The binder covers a patch of a Paenibacillus YheC/YheD family protein where a helix lies beside an exposed stretch of strand, with loops around the rim.

Target sequence: MVQKGIRLLLHKGRPFDIRVMVQRNLKGQWEATGVAGRVAHPLKVVTNGSQGGTIYPVEVLLRPYTSPEKRTALIAAMHDIGVKSARQLSTAYPGLQEIGVDLALDRHLKPWILEVNTAPDPCPFTKLKDRRMINRIVQYGKAYGRIYHLKCMKAKQGVV

The starting design, an 84-residue minibinder: MSLRDLFAALLSQYPDATVEVERRGNFLDLSVRSPELPEEAAARLVRFEFSDDDDDDDDERLEAFVRAFADLVKFQLEEARRRQ

In silico complex, binder last:
Amino acid sequence: MVQKGIRLLLHKGRPFDIRVMVQRNLKGQWEATGVAGRVAHPLKVVTNGSQGGTIYPVEVLLRPYTSPEKRTALIAAMHDIGVKSARQLSTAYPGLQEIGVDLALDRHLKPWILEVNTAPDPCPFTKLKDRRMINRIVQYGKAYGRIYHLKCMKAKQGVV
Amino acid sequence: MSLRDLFAALLSQYPDATVEVERRGNFLDLSVRSPELPEEAAARLVRFEFSDDDDDDDDERLEAFVRAFADLVKFQLEEARRRQ
């Protein structure tokens, strides 16, 4: 019996996943506050959940596979999965303020949840040139009392 | 309801699925394997943290974590069946 795995999308021959950061906003509502792609370094694949890898804007990773309209819709769908996951978890896990959702996209552009982390590390978002995501993440975290230690020595900024 | 009873209820609708439990220090991680899921898409809910004082509060928080995990498993398996 052969189980078929996900045939992941590639960036320069390497598979990537997508991190969606989801937080309670200043009004207490769940909001997707960040989305970024991570291309895992081949030597670090065995350290799943590691802070390593090369961080890219998700749009850069999706550009070869999507029109601009499809790309916008896909990013919105990934945000929606993140927010729905947070809502579901918060009914069973009350006090939850943040999650990290790791998604994979298959060759049909369908997202799959790889992992939900109830204590996410937002440090990879510091590797994006656009600082709006990390600034919002820190702002929301500060409001509910989370102090982030933004040293991610294993993560790298991707060359775009 | 015990954790065993919660997992038995979840798995009754998904007879080929198995739940994996891993303790790593003071943390507990849950994952599921199923022939209906691609291996990379095994739903994981990670980093339940046991309290330092060992009171019964952990049992209630753990039950909530397991219930949240069951909801994630259901979501993933329903998506897999929709995509078949």
């Amino acid at each position: 019996m052969v189980q078929k795995g996900i045939r992941l999308l590639l960036h320069k021959g390497r598979p990537f996943d997508i991190r969606v950061m989801v937080q309670r906003n200043l009004k207490g509502q769940w909001e997707a506050t960040g989305v970024a792609g991570r291309v895992a370094h081949p030597l670090k694949v065995v350290t799943n959940g590691s802070q390593g890898g090369t961080i890219y804007p998700v749009e850069v990773l999706l550009r070869p596979y999507t029109s601009p309209e499809k790309r916008t819709a896909l990013i919105a769908a990934m945000h929606d999965i993140g927010v729905k996951s947070a809502r579901q978890l918060s009914t069973a896990y009350p006090g939850l303020q943040e999650i990290g959702v790791d998604l994979a996209l298959d060759r049909h552009l369908k997202p799959w949840i790889l992992e939900v982390n109830t204590a996410p590390d937002p440090c990879p978002f510091t590797k994006l040139k656009d600082r709006r995501m990390i600034n919002r993440i820190v702002q929301y975290g500060k409001a509910y009392g989370r102090i982030y230690h933004l040293k991610c020595m294993k993560a790298k900024q991707g060359v775009v | 309801m015990s954790l065993r009873d919660l997992f038995a209820a979840l798995l009754s609708q998904y007879p080929d699925a198995t739940v994996e439990v891993e303790r790593r220090g003071n943390f507990l991680d849950l994952s599921v394997r199923s022939p209906e899921l691609p291996e990379e898409a095994a739903a994981r809910l990670v980093r339940f943290e046991f309290s330092d004082d060992d009171d019964d509060d952990d049992d209630e928080r753990l039950e909530a974590f397991v219930r949240a995990f069951a909801d994630l498993v259901k979501f993933q398996l329903e998506e897999a069946r929709r995509r078949q």

Every structure and binding effect here is computed, not measured. The binder's third strand pairs with the target's backbone at V116, while its second helix rests on target L89, W112 and I113. Edited positions always belong to the binder, and each mutant is compared with the baseline, the best design so far.

## Mutant 1

The edits are L to E at position 37 and P to R at position 38. In this loop, L37 grazes target W112, and P38 packs against target I6 and W112.

The pair is predicted to impair binding, so the baseline stays. No reliable pose emerges; charged side chains probably suit this nonpolar patch poorly.

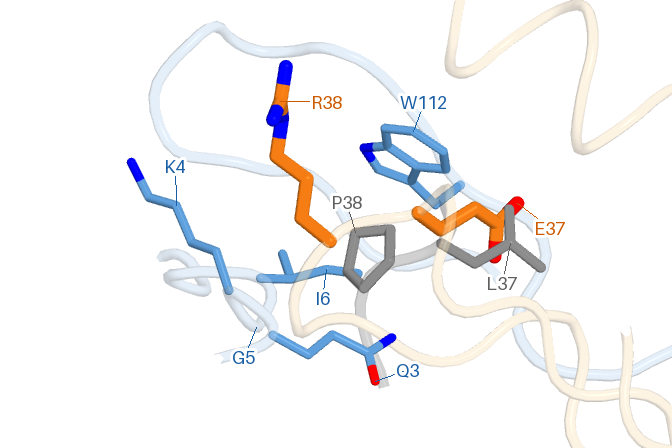
The edits at 37 and 38 on the baseline pose near target I6 and W112, with old side chains gray, new ones orange and target residues blue. Dashes in these pictures mark polar contacts in a single prediction; the text counts only contacts that most of the models share.

## Mutant 2

The strand takes A to D at positions 42 and 43 and R to H at position 44; the helix takes D to E at position 71. Both alanines skim target I113 and L114, R44 lies against target E115 and pairs with V116's backbone, and D71 brushes target Q88.

Predicted binding is impaired, and the edits are dropped. The binder's placement becomes uncertain, perhaps because aspartate favors neither strands nor hydrophobic neighbors.

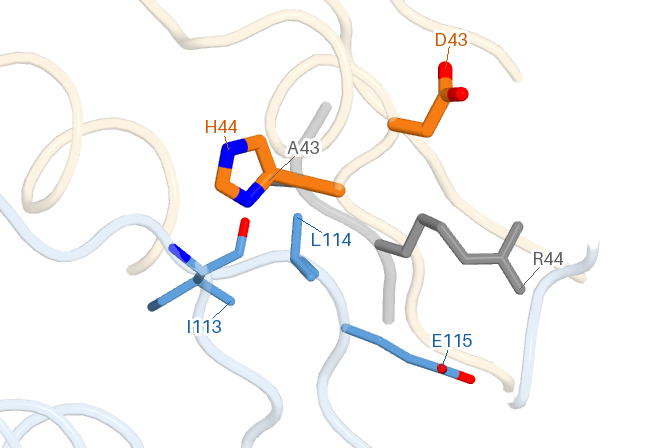
The edits at 43 and 44 beside target I113, L114 and E115.

## Mutant 3

Next come A to V at position 43 and F to H at position 48. A43 only skims target I113 and L114, and F48 has no lasting contact.

These edits are predicted to improve binding greatly and become the baseline. V43 packs against target I113, H48 grazes target Y93 and T118, and the pose shifts, bringing binder F65 onto target A92. Valine's strand preference and modest extra bulk may help, though neither edit is tested alone.

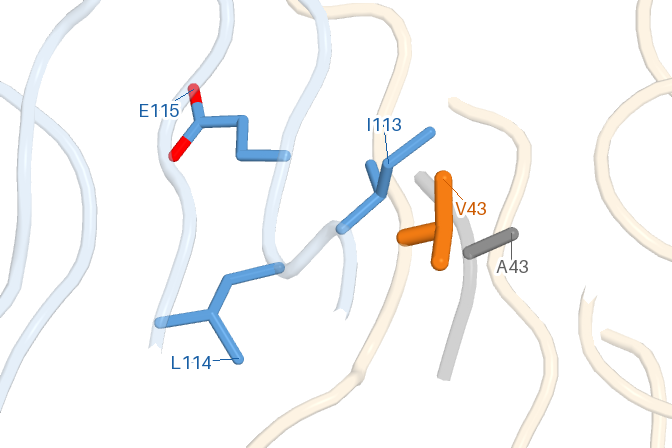
A to V at position 43 beside target I113, L114 and E115.

## Mutant 4

The helix receives A to E at position 68 and L to R at position 72. Both old residues pack against target Q88 and L89, and L72 also reaches S85.

The prediction is severely impaired binding, with no dependable pose, and the baseline holds. Burying two long, charged side chains between the helices is probably costly.

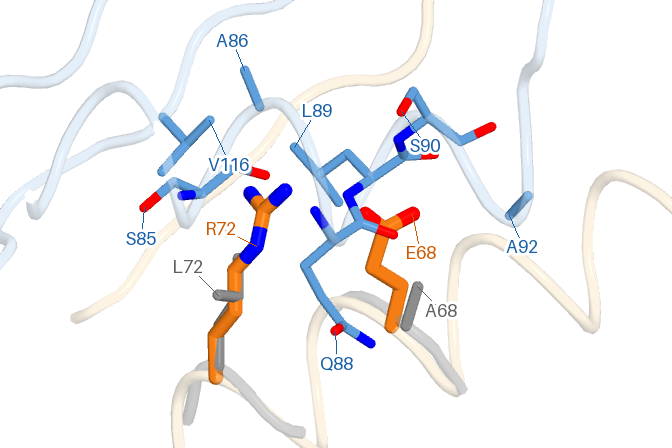
The edits at 68 and 72 on the baseline pose, facing target S85, Q88 and L89.

## Mutant 5

This mutant has V to F at position 43 and A to I at position 64. V43 rests on target I113, and A64 on target A92.

It is predicted to impair binding and is set aside. Both new residues keep those partners, while binder E79 loses its packing on target K110. The extra bulk may disturb the fit.

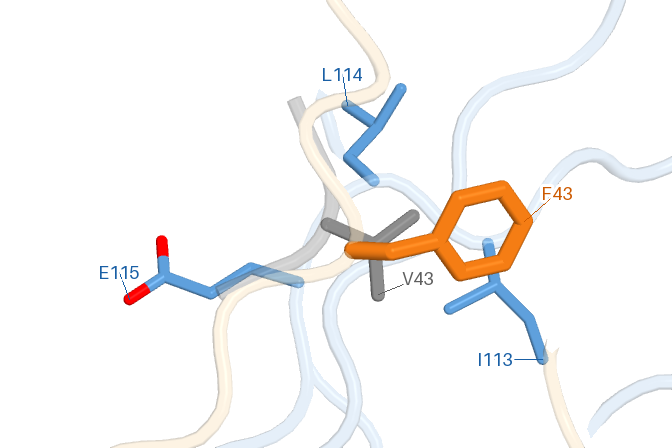
V to F at position 43 near target I113.

## Mutant 6

The edits are L to A at position 45 and R to M at position 83. L45 brushes target V116 and T118; R83 forms a salt bridge with target D106 and packs against K110 and W112.

Predicted binding is essentially unchanged, and the baseline remains. A45 still grazes target V116, and M83 retains the packing without the salt bridge, suggesting that the charge is dispensable.

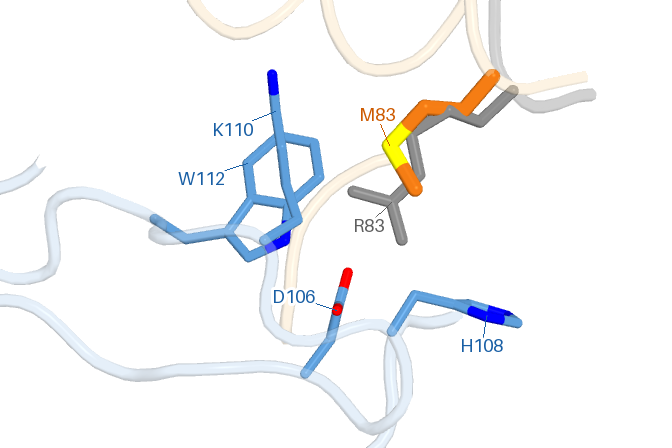
R to M at position 83 among target D106, K110 and W112.

## Mutant 7

Here L to H at position 45 accompanies Q to I at position 76. L45 lightly touches target V116 and T118. Q76 packs against target W112 and I113 and hydrogen-bonds to the latter's backbone.

Binding is predicted to be badly impaired, so neither edit stays. No clear pose is found. Isoleucine's side chain cannot hydrogen-bond, a plausible cause, although H45 may contribute.

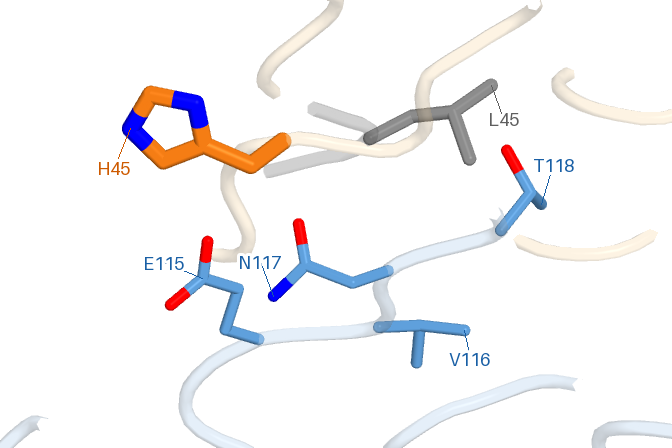
L to H at position 45 near target V116 and T118.

## Mutant 8

The edits are P to Y at position 35 and A to H at position 68. P35 grazes target G5, while A68 sits against target Q88 and L89.

Together they are predicted to impair binding sharply and are discarded. The pose is unresolved; a ring may not fit where alanine meets the target's helix.

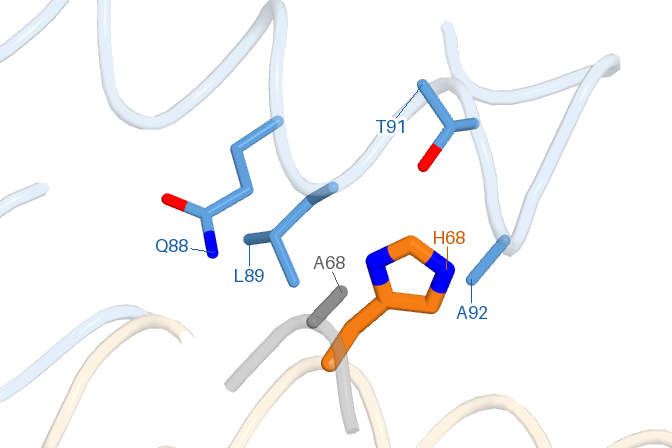
A to H at position 68 facing target Q88 and L89.

## Mutant 9

This mutant combines F to E at position 69 with R to L at position 83. F69 brushes target L89, and R83 contacts target D106, K110 and W112.

The baseline stays, as predicted binding is greatly impaired and no trustworthy pose appears. Since mutant 6 tolerates losing the arginine, suspicion falls on E69, whose charge may disrupt hydrophobic packing.

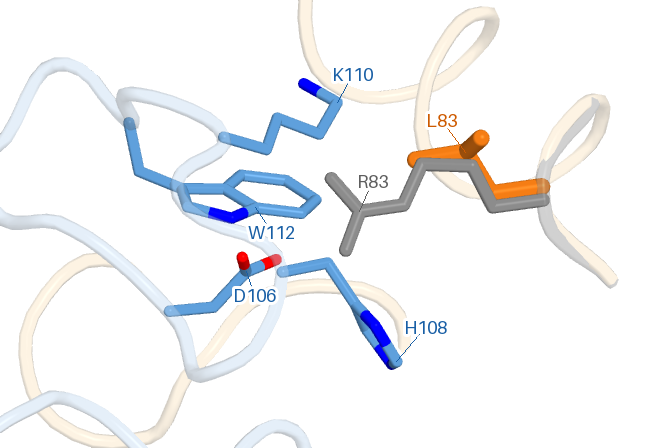
R to L at position 83 near target D106, K110 and W112.

## Mutant 10

Next are R to K at position 44 and A to T at position 68. R44 lies against target E115 and pairs with V116's backbone; A68 meets target Q88 and L89.

These edits are predicted to impair binding heavily and are dropped. Again the binder finds no reliable placement. Lysine preserves the charge, so arginine's shape may matter, or even threonine may crowd position 68.

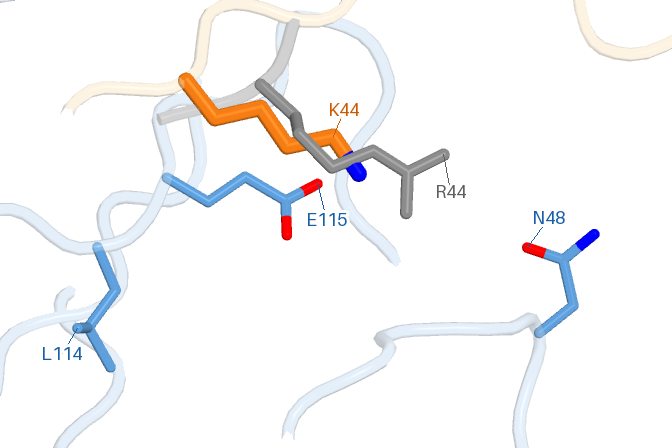
R to K at position 44 beside target L114 and E115.

## Mutant 11

The edits are L to F at position 45 and R to F at position 47. Both old residues graze target T118, and L45 also V116.

The mutant is predicted to improve binding and becomes the baseline. F45 packs against target Y93 and T118, and F47 brushes Y93. Binder A42 gains a backbone hydrogen bond to target V116, and binder E39 reaches target L8 and L114. Aromatic contact and better strand pairing may both contribute.

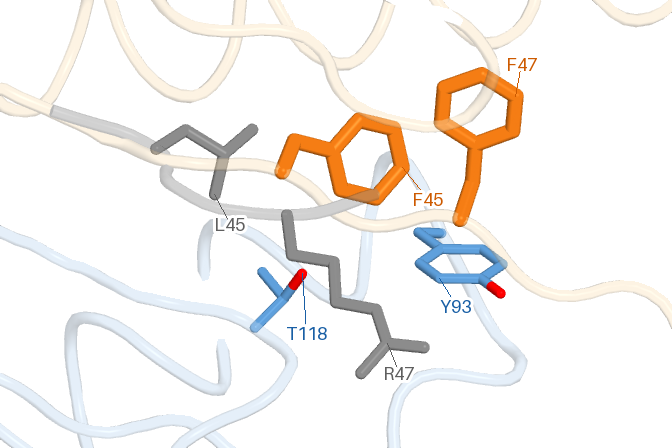
The edits at 45 and 47 near target Y93 and T118, with the old binder laid onto the new pose.

## Mutant 12

This set comprises F to P at position 50, S to P at position 51, E to R at position 63 and R to M at position 83. Only R83 is steadily near the target, now close to the like charge of target K110.

Predicted binding improves, and all four edits carry forward. M83 packs against target K110, the other three make no steady contact, and binder V46 gains a backbone hydrogen bond to target Y93. Relief of repulsion may explain why methionine suits this baseline, but its effect is not isolated.

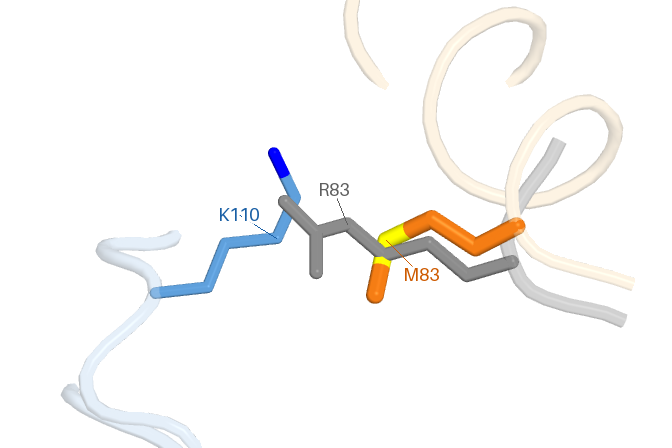
R to M at position 83 beside target K110.

## Mutant 13

The helix takes A to I at position 64 and E to W at position 79. A64 grazes target A92, and E79 forms a salt bridge with target K110.

A large impairment of binding is predicted, so the baseline holds. I64 packs against target A92, and W79 against target K110 and W112. This packing apparently cannot replace the salt bridge, or I64 crowds the helices, as it may in mutant 5.

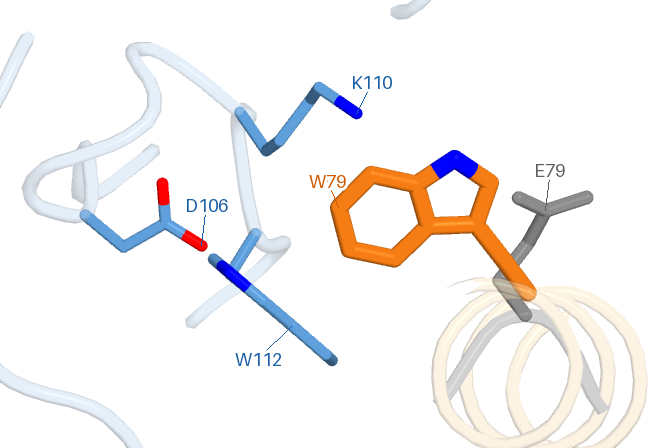
E to W at position 79 near target K110 and W112.

## Mutant 14

The edits are E to Y at position 39 and Q to I at position 76. E39 rests on target L8 and L114; Q76 contacts target W112 and hydrogen-bonds to I113's backbone.

They are predicted to impair binding markedly and are not kept. Y39 additionally reaches target I6, A104 and W112, but I76 retains only packing on target I113. The lost hydrogen bond may outweigh the wider contact.

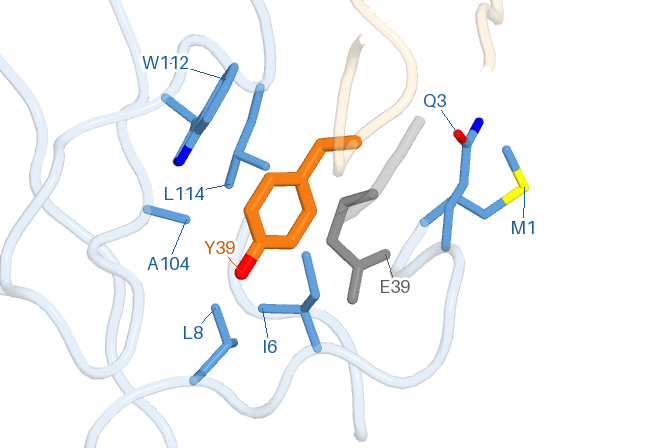
E to Y at position 39 among target I6, L8, W112 and L114.

## Mutant 15

Here L to F at position 72 joins Q to V at position 76. L72 packs against target S85, Q88 and L89, while Q76 holds target W112 and I113.

Predicted binding is strongly impaired, leaving the baseline in place. F72 also reaches target V116, V76 lacks the hydrogen bond, and the pose shifts, breaking binder A42's pairing with target V116. A bulkier ring and a missing polar anchor could each displace the binder.

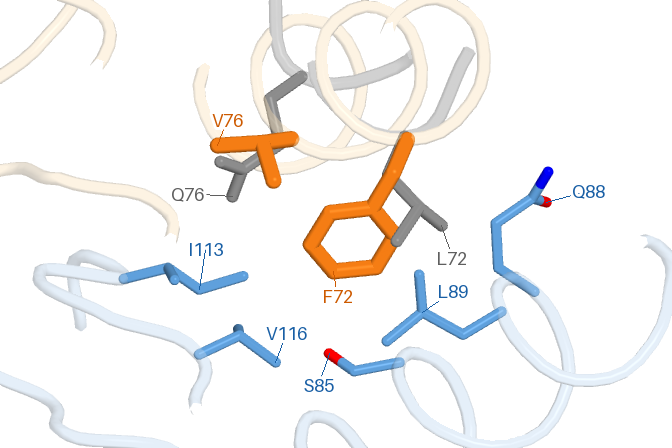
The edits at 72 and 76 near target L89, I113 and V116, with the old binder laid onto the new pose.

## Mutant 16

The strand takes A to V at position 41 and F to A at position 45. A41 skims target I113 and L114, and F45 packs against target L89 and T118.

The pair is predicted to improve binding and is kept. V41 still only skims its neighbors, and A45 just grazes target T118. However, binder F47 now packs against target Y93 and binder F65 against target L89. Removing the ring may let these neighbors settle in.

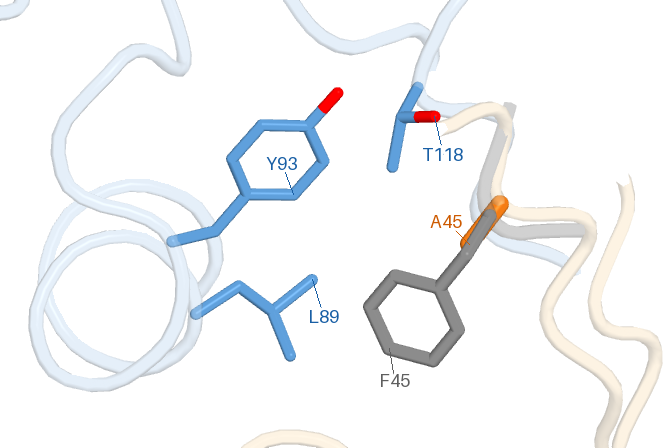
F to A at position 45 near target L89, Y93 and T118.

## What the target favors

Mutant 16 is the best design overall, with a confidently modelled interface and predicted binding far better than the start's.

Final sequence: MSLRDLFAALLSQYPDATVEVERRGNFLDLSVRSPELPEEVAVRAVFHEPPDDDDDDDDERLRAFVRAFADLVKFQLEEARRMQ

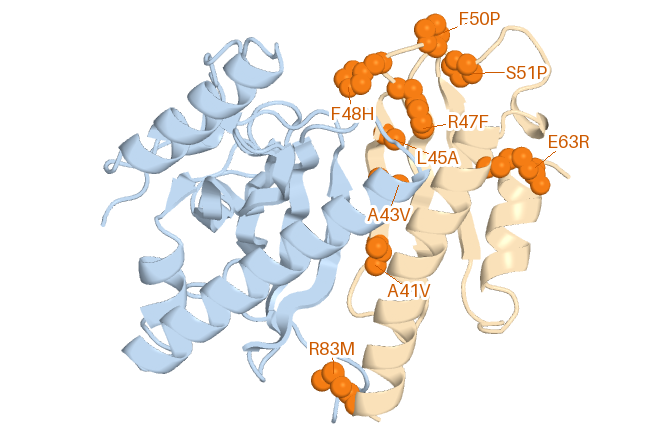
The final complex, target pale blue and binder pale orange, with side chains that differ from the start as orange spheres.

The predictions favor a binder strand whose positions 42, 44 and 46 form backbone hydrogen bonds along target L114, V116 and T118, with valine at 43 and arginine at 44. Position 45 accepts either alanine or phenylalanine. In the loops, binder P38 covers target I6, L8 and W112, and binder F47 meets target Y93.

On the binder's helix, they favor alanine at 64 and 68, phenylalanine at 65 and leucine at 72 against the target's helix. Further along, they favor glutamine at 76 for target I113's backbone, glutamate at 79 for target K110, and methionine at 83 against target K110 and W112.

Because edits come in groups, these preferences are inferences. The predictions disfavor new charges against nonpolar patches, added bulk between the helices, and trading the polar anchors at 76 and 79 for hydrophobic side chains.